The starting design was a 69-residue minibinder against a bacterial BrnT family toxin. Its N-terminal loop ran alongside a target strand, and its first helix covered the neighbouring hydrophobic surface. Nothing here was measured: all structures and effects on binding are a model's predictions.

Target sequence: MKLDGFEWDDGNWPKCAKHSVSKAEIEFVLMHTPMVMPDRSPVTQEARFNAVGVTEQGRHLFVVFTLRPRGEGMRLRPISARYMHEKEIKRYEQ

Starting binder: QLPFFVPLDLRDPDAPAIVKLLLMMAAVFRGEPPPPLTADEAERIRAFLASPEFQRRYRRFLGFYNSIQ

A model of the two together, with the target as the first chain:
């Protein structure tokens, strides 16, 4: 299995981003050792993954993504991204 | 203190095995069969889960790991 970057199209961009989160910030966070776990909540046909990481400017992002097959590899498809609130950051870092 | 989070370094040669781990965890949460693993992938996952650093930070994850043995 080959991890082959990100999947972006009109179905997820710019609608996945809240409050001016940029595509570059999402890609940076996902490429810089985010903390990841599967989402336990959704009743969806596709598994979702929650990722927490820090942008180059030091802001914490919460990113939800799916994994999409592409050829013999996989791409990460972001579906939701937002800056984290201060009390969420405290819980994450404690 | 992080609940069940796994560090994922996409540039690490072991990243594909860690993604397989994440897919296995997702399958368990969804009540689905886990994806097949090669012996090499299974060994890379076991080594990752057994590492002292991972064990110290992600103790709850060991319950999940034991459930897939």
């Amino acid at each position: 299995m080959k991890l082959d970057g990100f999947e972006w199209d009109d179905g997820n961009w710019p609608k996945c981003a809240k409050h001016s989160v940029s595509k570059a910030e999402i890609e940076f966070v996902l490429m810089h050792t985010p903390m990841v776990m599967p989402d336990r909540s959704p009743v969806t046909q596709e598994a979702r993954f929650n990722a927490v990481g820090v942008t180059e400017q030091g802001r914490h992002l919460f990113v939800v993504f799916t994994l999409r097959p592409r050829g013999e590899g996989m791409r990460l498809r972001p579906i939701s991204a937002r800056y984290m609130h201060e009390k969420e950051i405290k819980r994450y870092e404690q | 203190q992080l609940p069940f989070f796994v560090p994922l370094d996409l540039r690490d040669p072991d990243a594909p095995a860690i993604v397989k781990l994440l897919l296995m965890m997702a399958a368990v949460f969804r009540g689905e069969p886990p994806p097949p693993l090669t012996a090499d992938e299974a060994e890379r996952i076991r080594a990752f889960l057994a590492s002292p650093e991972f064990q110290r930070r992600y103790r709850r994850f060991l319950g999940f790991y034991n459930s897939i043995q």

In the binder's loop, V6 and L8 formed backbone hydrogen bonds with target V36 and P34, respectively. Along helix 1, binder V19, L22, L23 and A26 covered a patch including target L3, V36, P38, F49 and L67, while binder R30 reached a target loop around Q45. All substitutions below are in the binder.

## Design 1

L22->Y replaced a helix 1 leucine that rested against target V36 and F49. Predicted affinity decreased sharply, and the model could not place the binder reliably. The tyrosine was probably too large or too polar for this hydrophobic site.

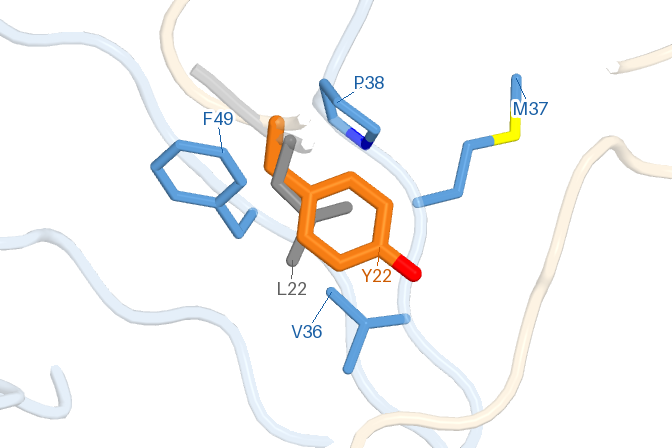
L22->Y near target V36, M37, P38 and F49, with the old side chain gray, the new one orange and target residues blue. The close-ups each come from a single predicted structure, whose polar contacts are dashed; only those that persist from model to model count as bonds in the text.

## Design 2

L2->N + V6->Y + A26->W changed a loop residue with no lasting contact, the valine paired with target V36, and an alanine facing target P38 and F49. The result was a large decrease in predicted affinity. Y6 kept the backbone bond, but W26 touched only target P38, and nearby helix contacts disappeared. Tryptophan may have wedged the helix away, though it was not tested alone.

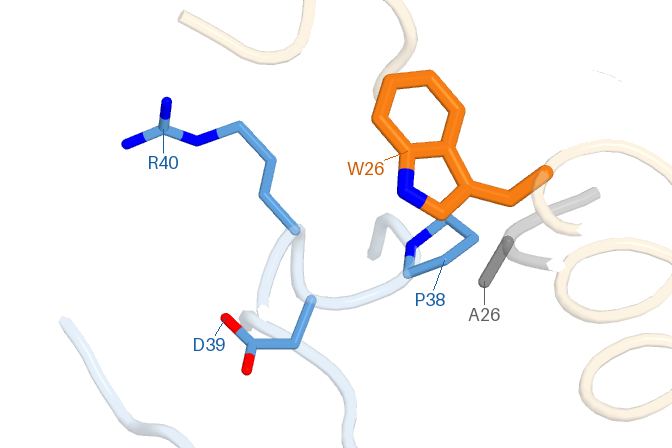
A26->W by target P38, D39 and R40, with the old binder overlaid on the new pose.

## Design 3

F61->R altered a helix 3 phenylalanine that had no consistent target partner. Predicted affinity increased, making this the incumbent, the best design so far and the basis for the next. R61 lay against target Y92 and hydrogen-bonded to its backbone. Arginine's long stem and hydrogen-donating tip likely gave this helix an extra anchor.

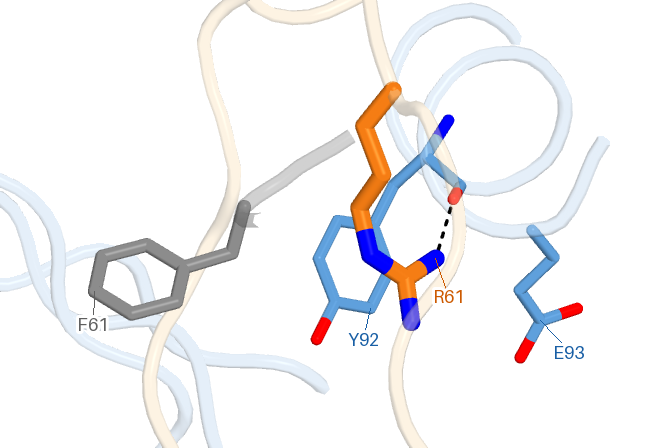
F61->R by target Y92 and E93, with the old binder overlaid on the new pose.

## Design 4

I68->V shortened a helix 3 side chain touching target N50 and F62. Predicted affinity was essentially unchanged, so the incumbent stayed. Valine still reached target F62, suggesting that the lost contact with target N50 mattered little.

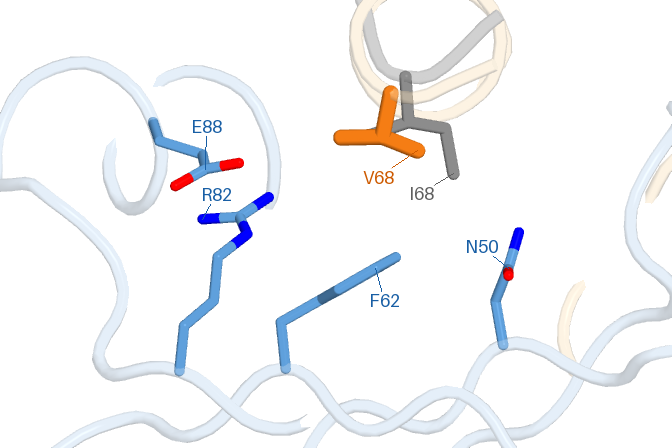
I68->V among target N50, F62, R82 and E88.

## Design 5

L22->Q put an amide in place of the leucine against target V36 and F49. Predicted affinity decreased steeply, although glutamine kept both contacts and added a hydrogen bond to the target V36 backbone. That bond probably could not repay the cost of removing a polar group from water.

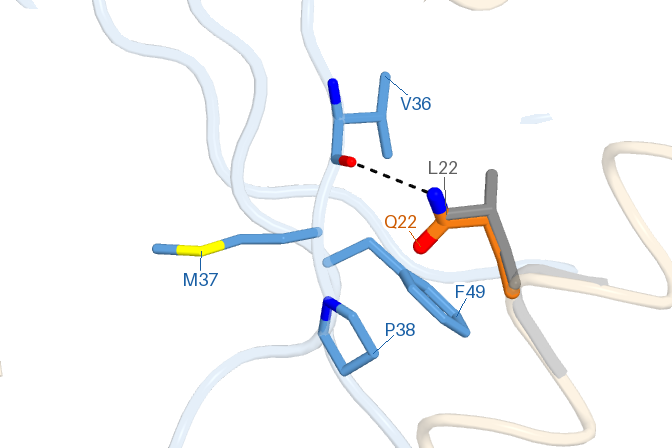
L22->Q beside target V36, M37, P38 and F49.

## Design 6

F5->D + R30->A + Y65->W spanned three regions. F5 had lain along target M35 to M37, R30 had hydrogen-bonded to the target loop from S41 to Q45, and Y65 had touched target M37. Predicted affinity increased, and all three were carried forward. D5 lost target V36 and A30 released the loop, while W65 added target N50. The broader ring may have outweighed those losses, but its share cannot be separated.

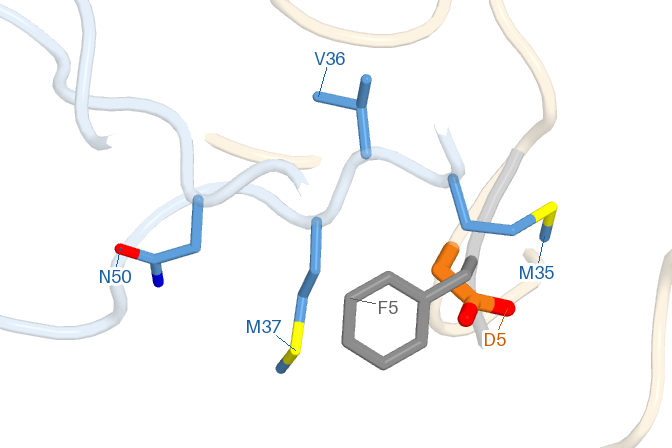
F5->D alongside target M35, V36, M37 and N50.

## Design 7

P7->F exchanged the loop proline lying on target M35. A large decrease in predicted affinity followed. F7 retained that contact, but binder R57 lost its hold on target T33 and M35. In this background, the ring may have disturbed how helix 3 met the strand.

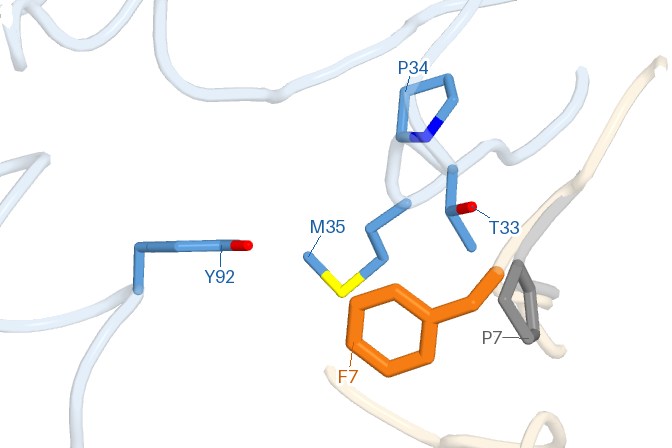
P7->F with target T33, P34, M35 and Y92.

## Design 8

In D5->F + F29->R + R61->H, the outgoing residues touched target M35 and M37 (D5), M37, P38 and R40 (F29), and Y92 (R61). Predicted affinity held about level, and the incumbent remained. H61 preserved the bond to target Y92. R29 bonded to the target P38 backbone but sat near the positive target R40, so gains and repulsion may have cancelled.

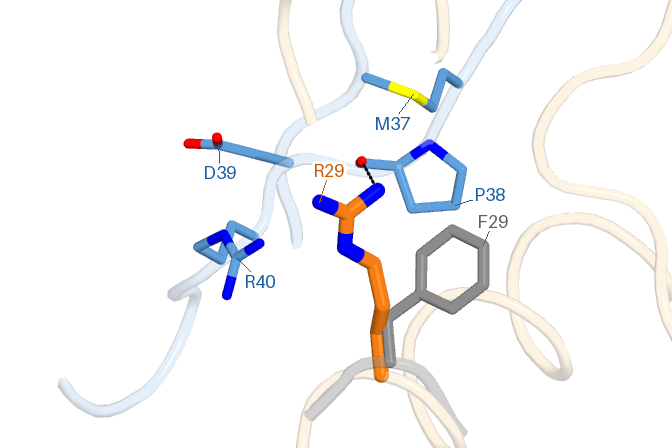
F29->R near target M37, P38, D39 and R40.

## Design 9

R59->L + S67->F + I68->V changed helix 3, where R59 had no regular partner, S67 met target R91 and I68 met target F62. Predicted affinity decreased greatly. F67 added target E88, but binder R57 and R61 lost their hydrogen bonds to the target backbone. Since I68->V had been neutral earlier, the other two substitutions are likelier causes.

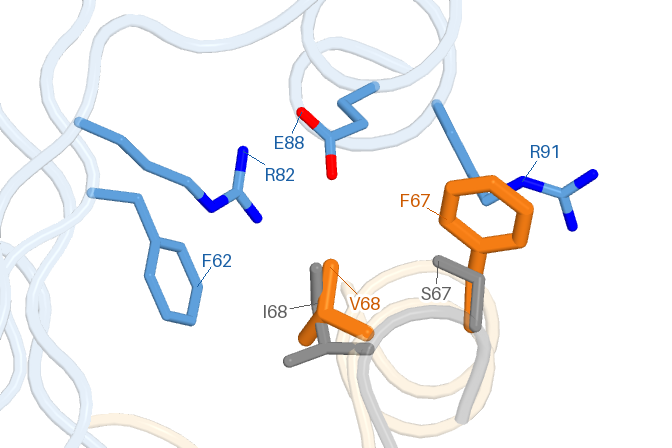
I68->V and S67->F with target F62, R82, E88 and R91.

## Design 10

D9->L + E53->D + F64->I replaced two residues near target T33 and a ring nestled among target V52, F62, M84, R91 and Y92. Predicted affinity decreased heavily, with no dependable binding arrangement. Isoleucine may have filled the ring's pocket poorly, though the other changes could have contributed.

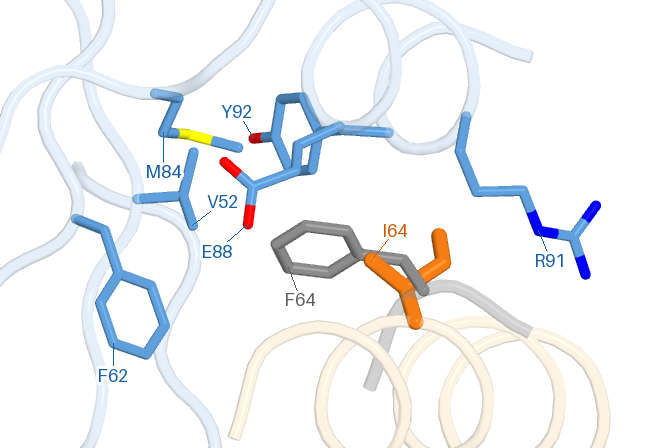
F64->I amid target V52, F62, M84, E88, R91 and Y92.

## Design 11

D5->W + M25->K + W65->L involved contacts with target M35 and M37 (D5), P38 (M25), and M37 and N50 (W65). The decrease in predicted affinity was large. W5 spread onto target N50 to V52, whereas L65 only grazed target M37. Losing the helix 3 ring, or placing lysine's charge on target P38, could be responsible.

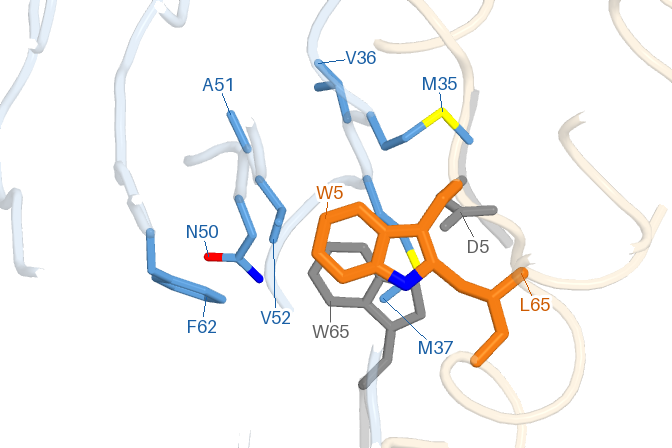
D5->W and W65->L with target M35 to M37, N50 to V52, and F62.

## Design 12

L8->A trimmed the loop leucine that leaned on target V36 and shared a backbone bond with target P34. Predicted affinity decreased sharply, and the binder's placement became uncertain. Alanine can form the same backbone bond, so leucine's bulk probably helped seat the loop.

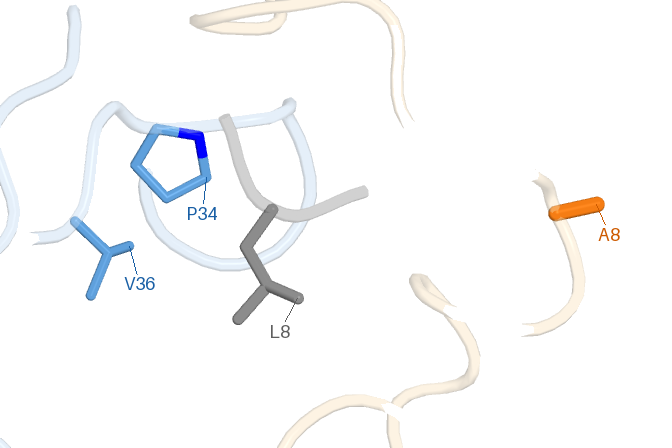
L8->A by target P34 and V36, with the variant overlaid on the earlier pose.

## Design 13

D5->L + L22->F + L23->I altered the aspartate on target M35 and M37, plus adjacent leucines covering target V36, P38, F49 and L67. Predicted affinity showed a large decrease, and no reliable complex emerged. Crowding by F22 would fit the earlier tyrosine result, but was not isolated here.

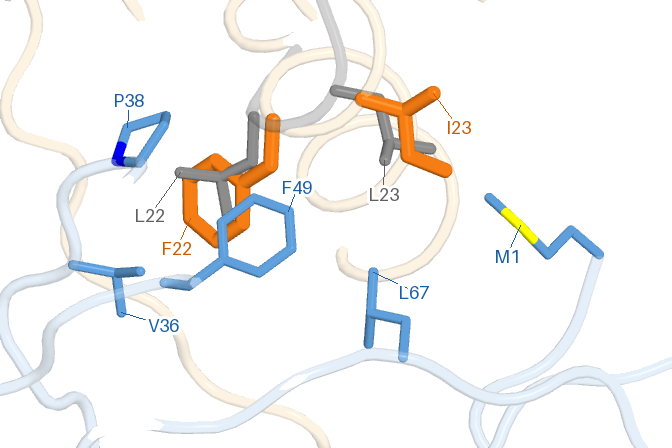
L22->F and L23->I with target M1, V36, P38, F49 and L67.

## Design 14

D5->F + R57->Q + R61->F replaced that same aspartate and the arginines bonded to the backbones of target T33 and Y92. Predicted affinity decreased strongly. The binder shifted, Q57 made only glancing contact, and F61 settled on target M35 and V52. Losing both polar anchors plausibly let helix 3 slip.

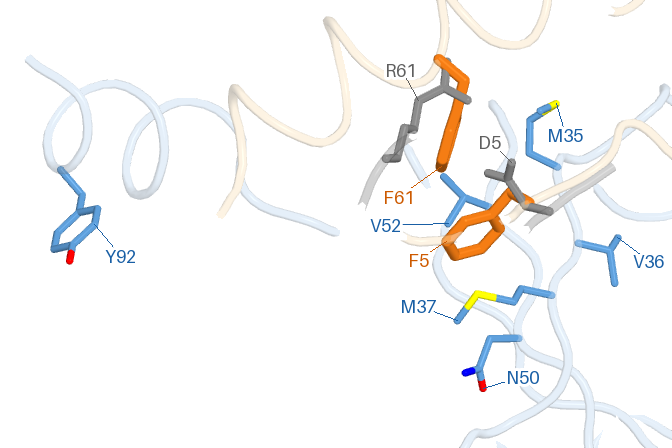
D5->F and R61->F with target M35 to M37, N50, V52 and Y92.

## Design 15

F29->L + F64->D + I68->P changed the ring on target M37, P38 and R40, the ring in the pocket by target M84, and the isoleucine on target F62. Together they greatly decreased predicted affinity. L29 kept only target P38, D64 left the pocket for target Q94, and P68 lost contact. A charge probably suited the pocket poorly, and proline may have frayed the helix.

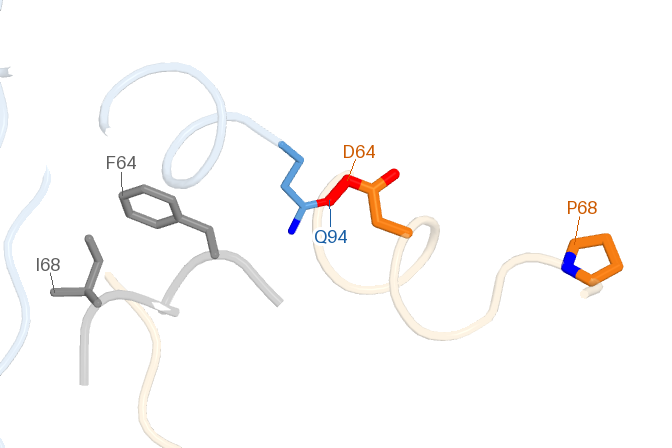
F64->D and I68->P with target Q94, the old binder overlaid on the new pose.

## Design 16

Before D5->L + W65->M + I68->M, these positions touched target M35 and M37, M37 and N50, and F62, respectively. Predicted affinity decreased by a wide margin. Most contacts survived, although M65 no longer reached target N50. Tryptophan's flat surface may have been missed, but the contacts hardly explain so large an effect.

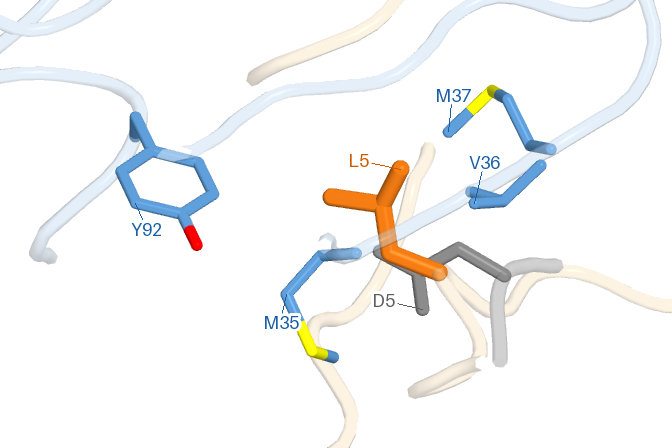
D5->L near target M35, V36, M37 and Y92.

## Design 17

F64->N changed only the ring surrounded by target V52, F62, M84, R91 and Y92. This was enough for a steep decrease in predicted affinity. Asparagine merely brushed target E93 and Q94, supporting the inference that the pocket prefers a large aromatic group.

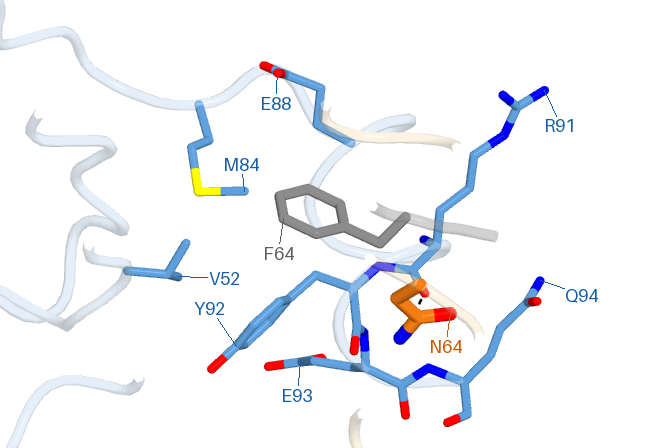
F64->N with target V52, M84, E88 and R91 to Q94.

## Design 18

D5->F + P7->F + A30->R replaced two loop residues on target M35, with D5 also meeting target M37, and an alanine without a stable partner. Predicted affinity increased, giving a new incumbent. Both rings kept their predecessors' contacts. R30 hydrogen-bonded to the backbones of target S41, P42 and Q45 and lay against target V43 and A47. Regaining this loop plausibly helped, although no substitution can be credited individually. P7->F had been costly alone, so its effect was either offset or dependent on context.

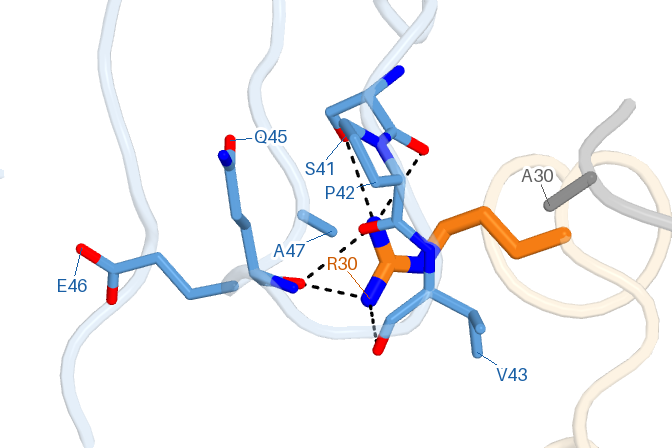
A30->R against target S41, P42, V43, Q45, E46 and A47.

## Design 19

F4->I + F7->V + Q69->S changed a ring skimming target M37 and P38, the ring on target M35, and the terminal residue whose backbone bonded to target R40. Predicted affinity decreased, and the incumbent stood. V7 touched target T33 and M35, while S69 lost the hydrogen bond. That loss or the smaller loop side chains may account for the result.

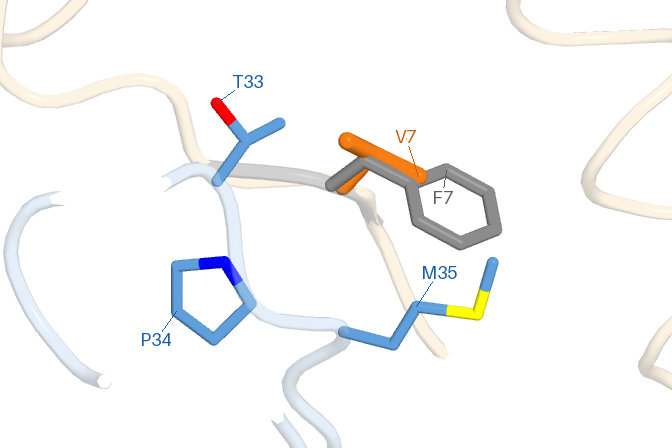
F7->V beside target T33, P34 and M35.

## The overall best and what the target favors

Design 18 ranked highest, with predicted affinity far above that of the starting design. It differed from the start by P7->F + F61->R + Y65->W.

Final binder: QLPFFVFLDLRDPDAPAIVKLLLMMAAVFRGEPPPPLTADEAERIRAFLASPEFQRRYRRRLGFWNSIQ

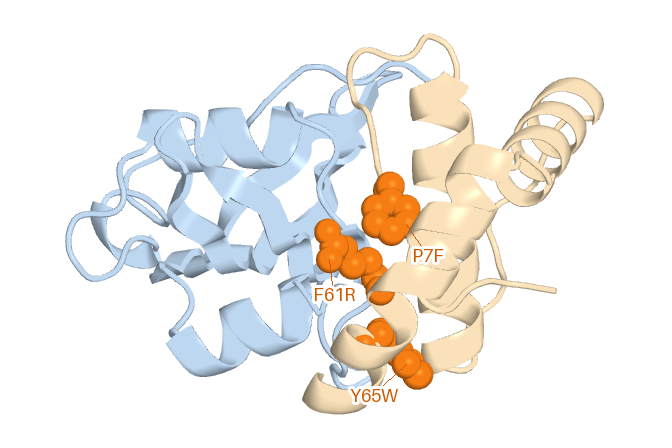
The final complex, with the target pale blue, the binder pale orange and side chains that differ from the start as orange spheres.

The predictions favor a binder whose loop pairs with the backbone of target P34 and V36, with leucine kept at binder position 8. They also favor two well-fitted hydrophobic anchors: L22 on target V36 and F49, and the aromatic F64 among target V52, M84, R91 and Y92.

Around that core, arginine appears to suit exposed target backbone. The evidence is clearest for binder R61 at target Y92, where histidine made a similar bond, and less direct for binder R30 at the target S41 loop. Tryptophan at binder position 65 and phenylalanine at 7 are supported only in combinations, while position 68 tolerated valine.

The predictions argue against aromatic or polar residues at binder position 22, a truncated side chain at 8, and small or polar ones at 64. More tentatively, they disfavor bulk at 26 and losing the ring at 65. An added hydrogen bond or wider contact is not expected to improve affinity if it comes at the expense of the hydrophobic anchors.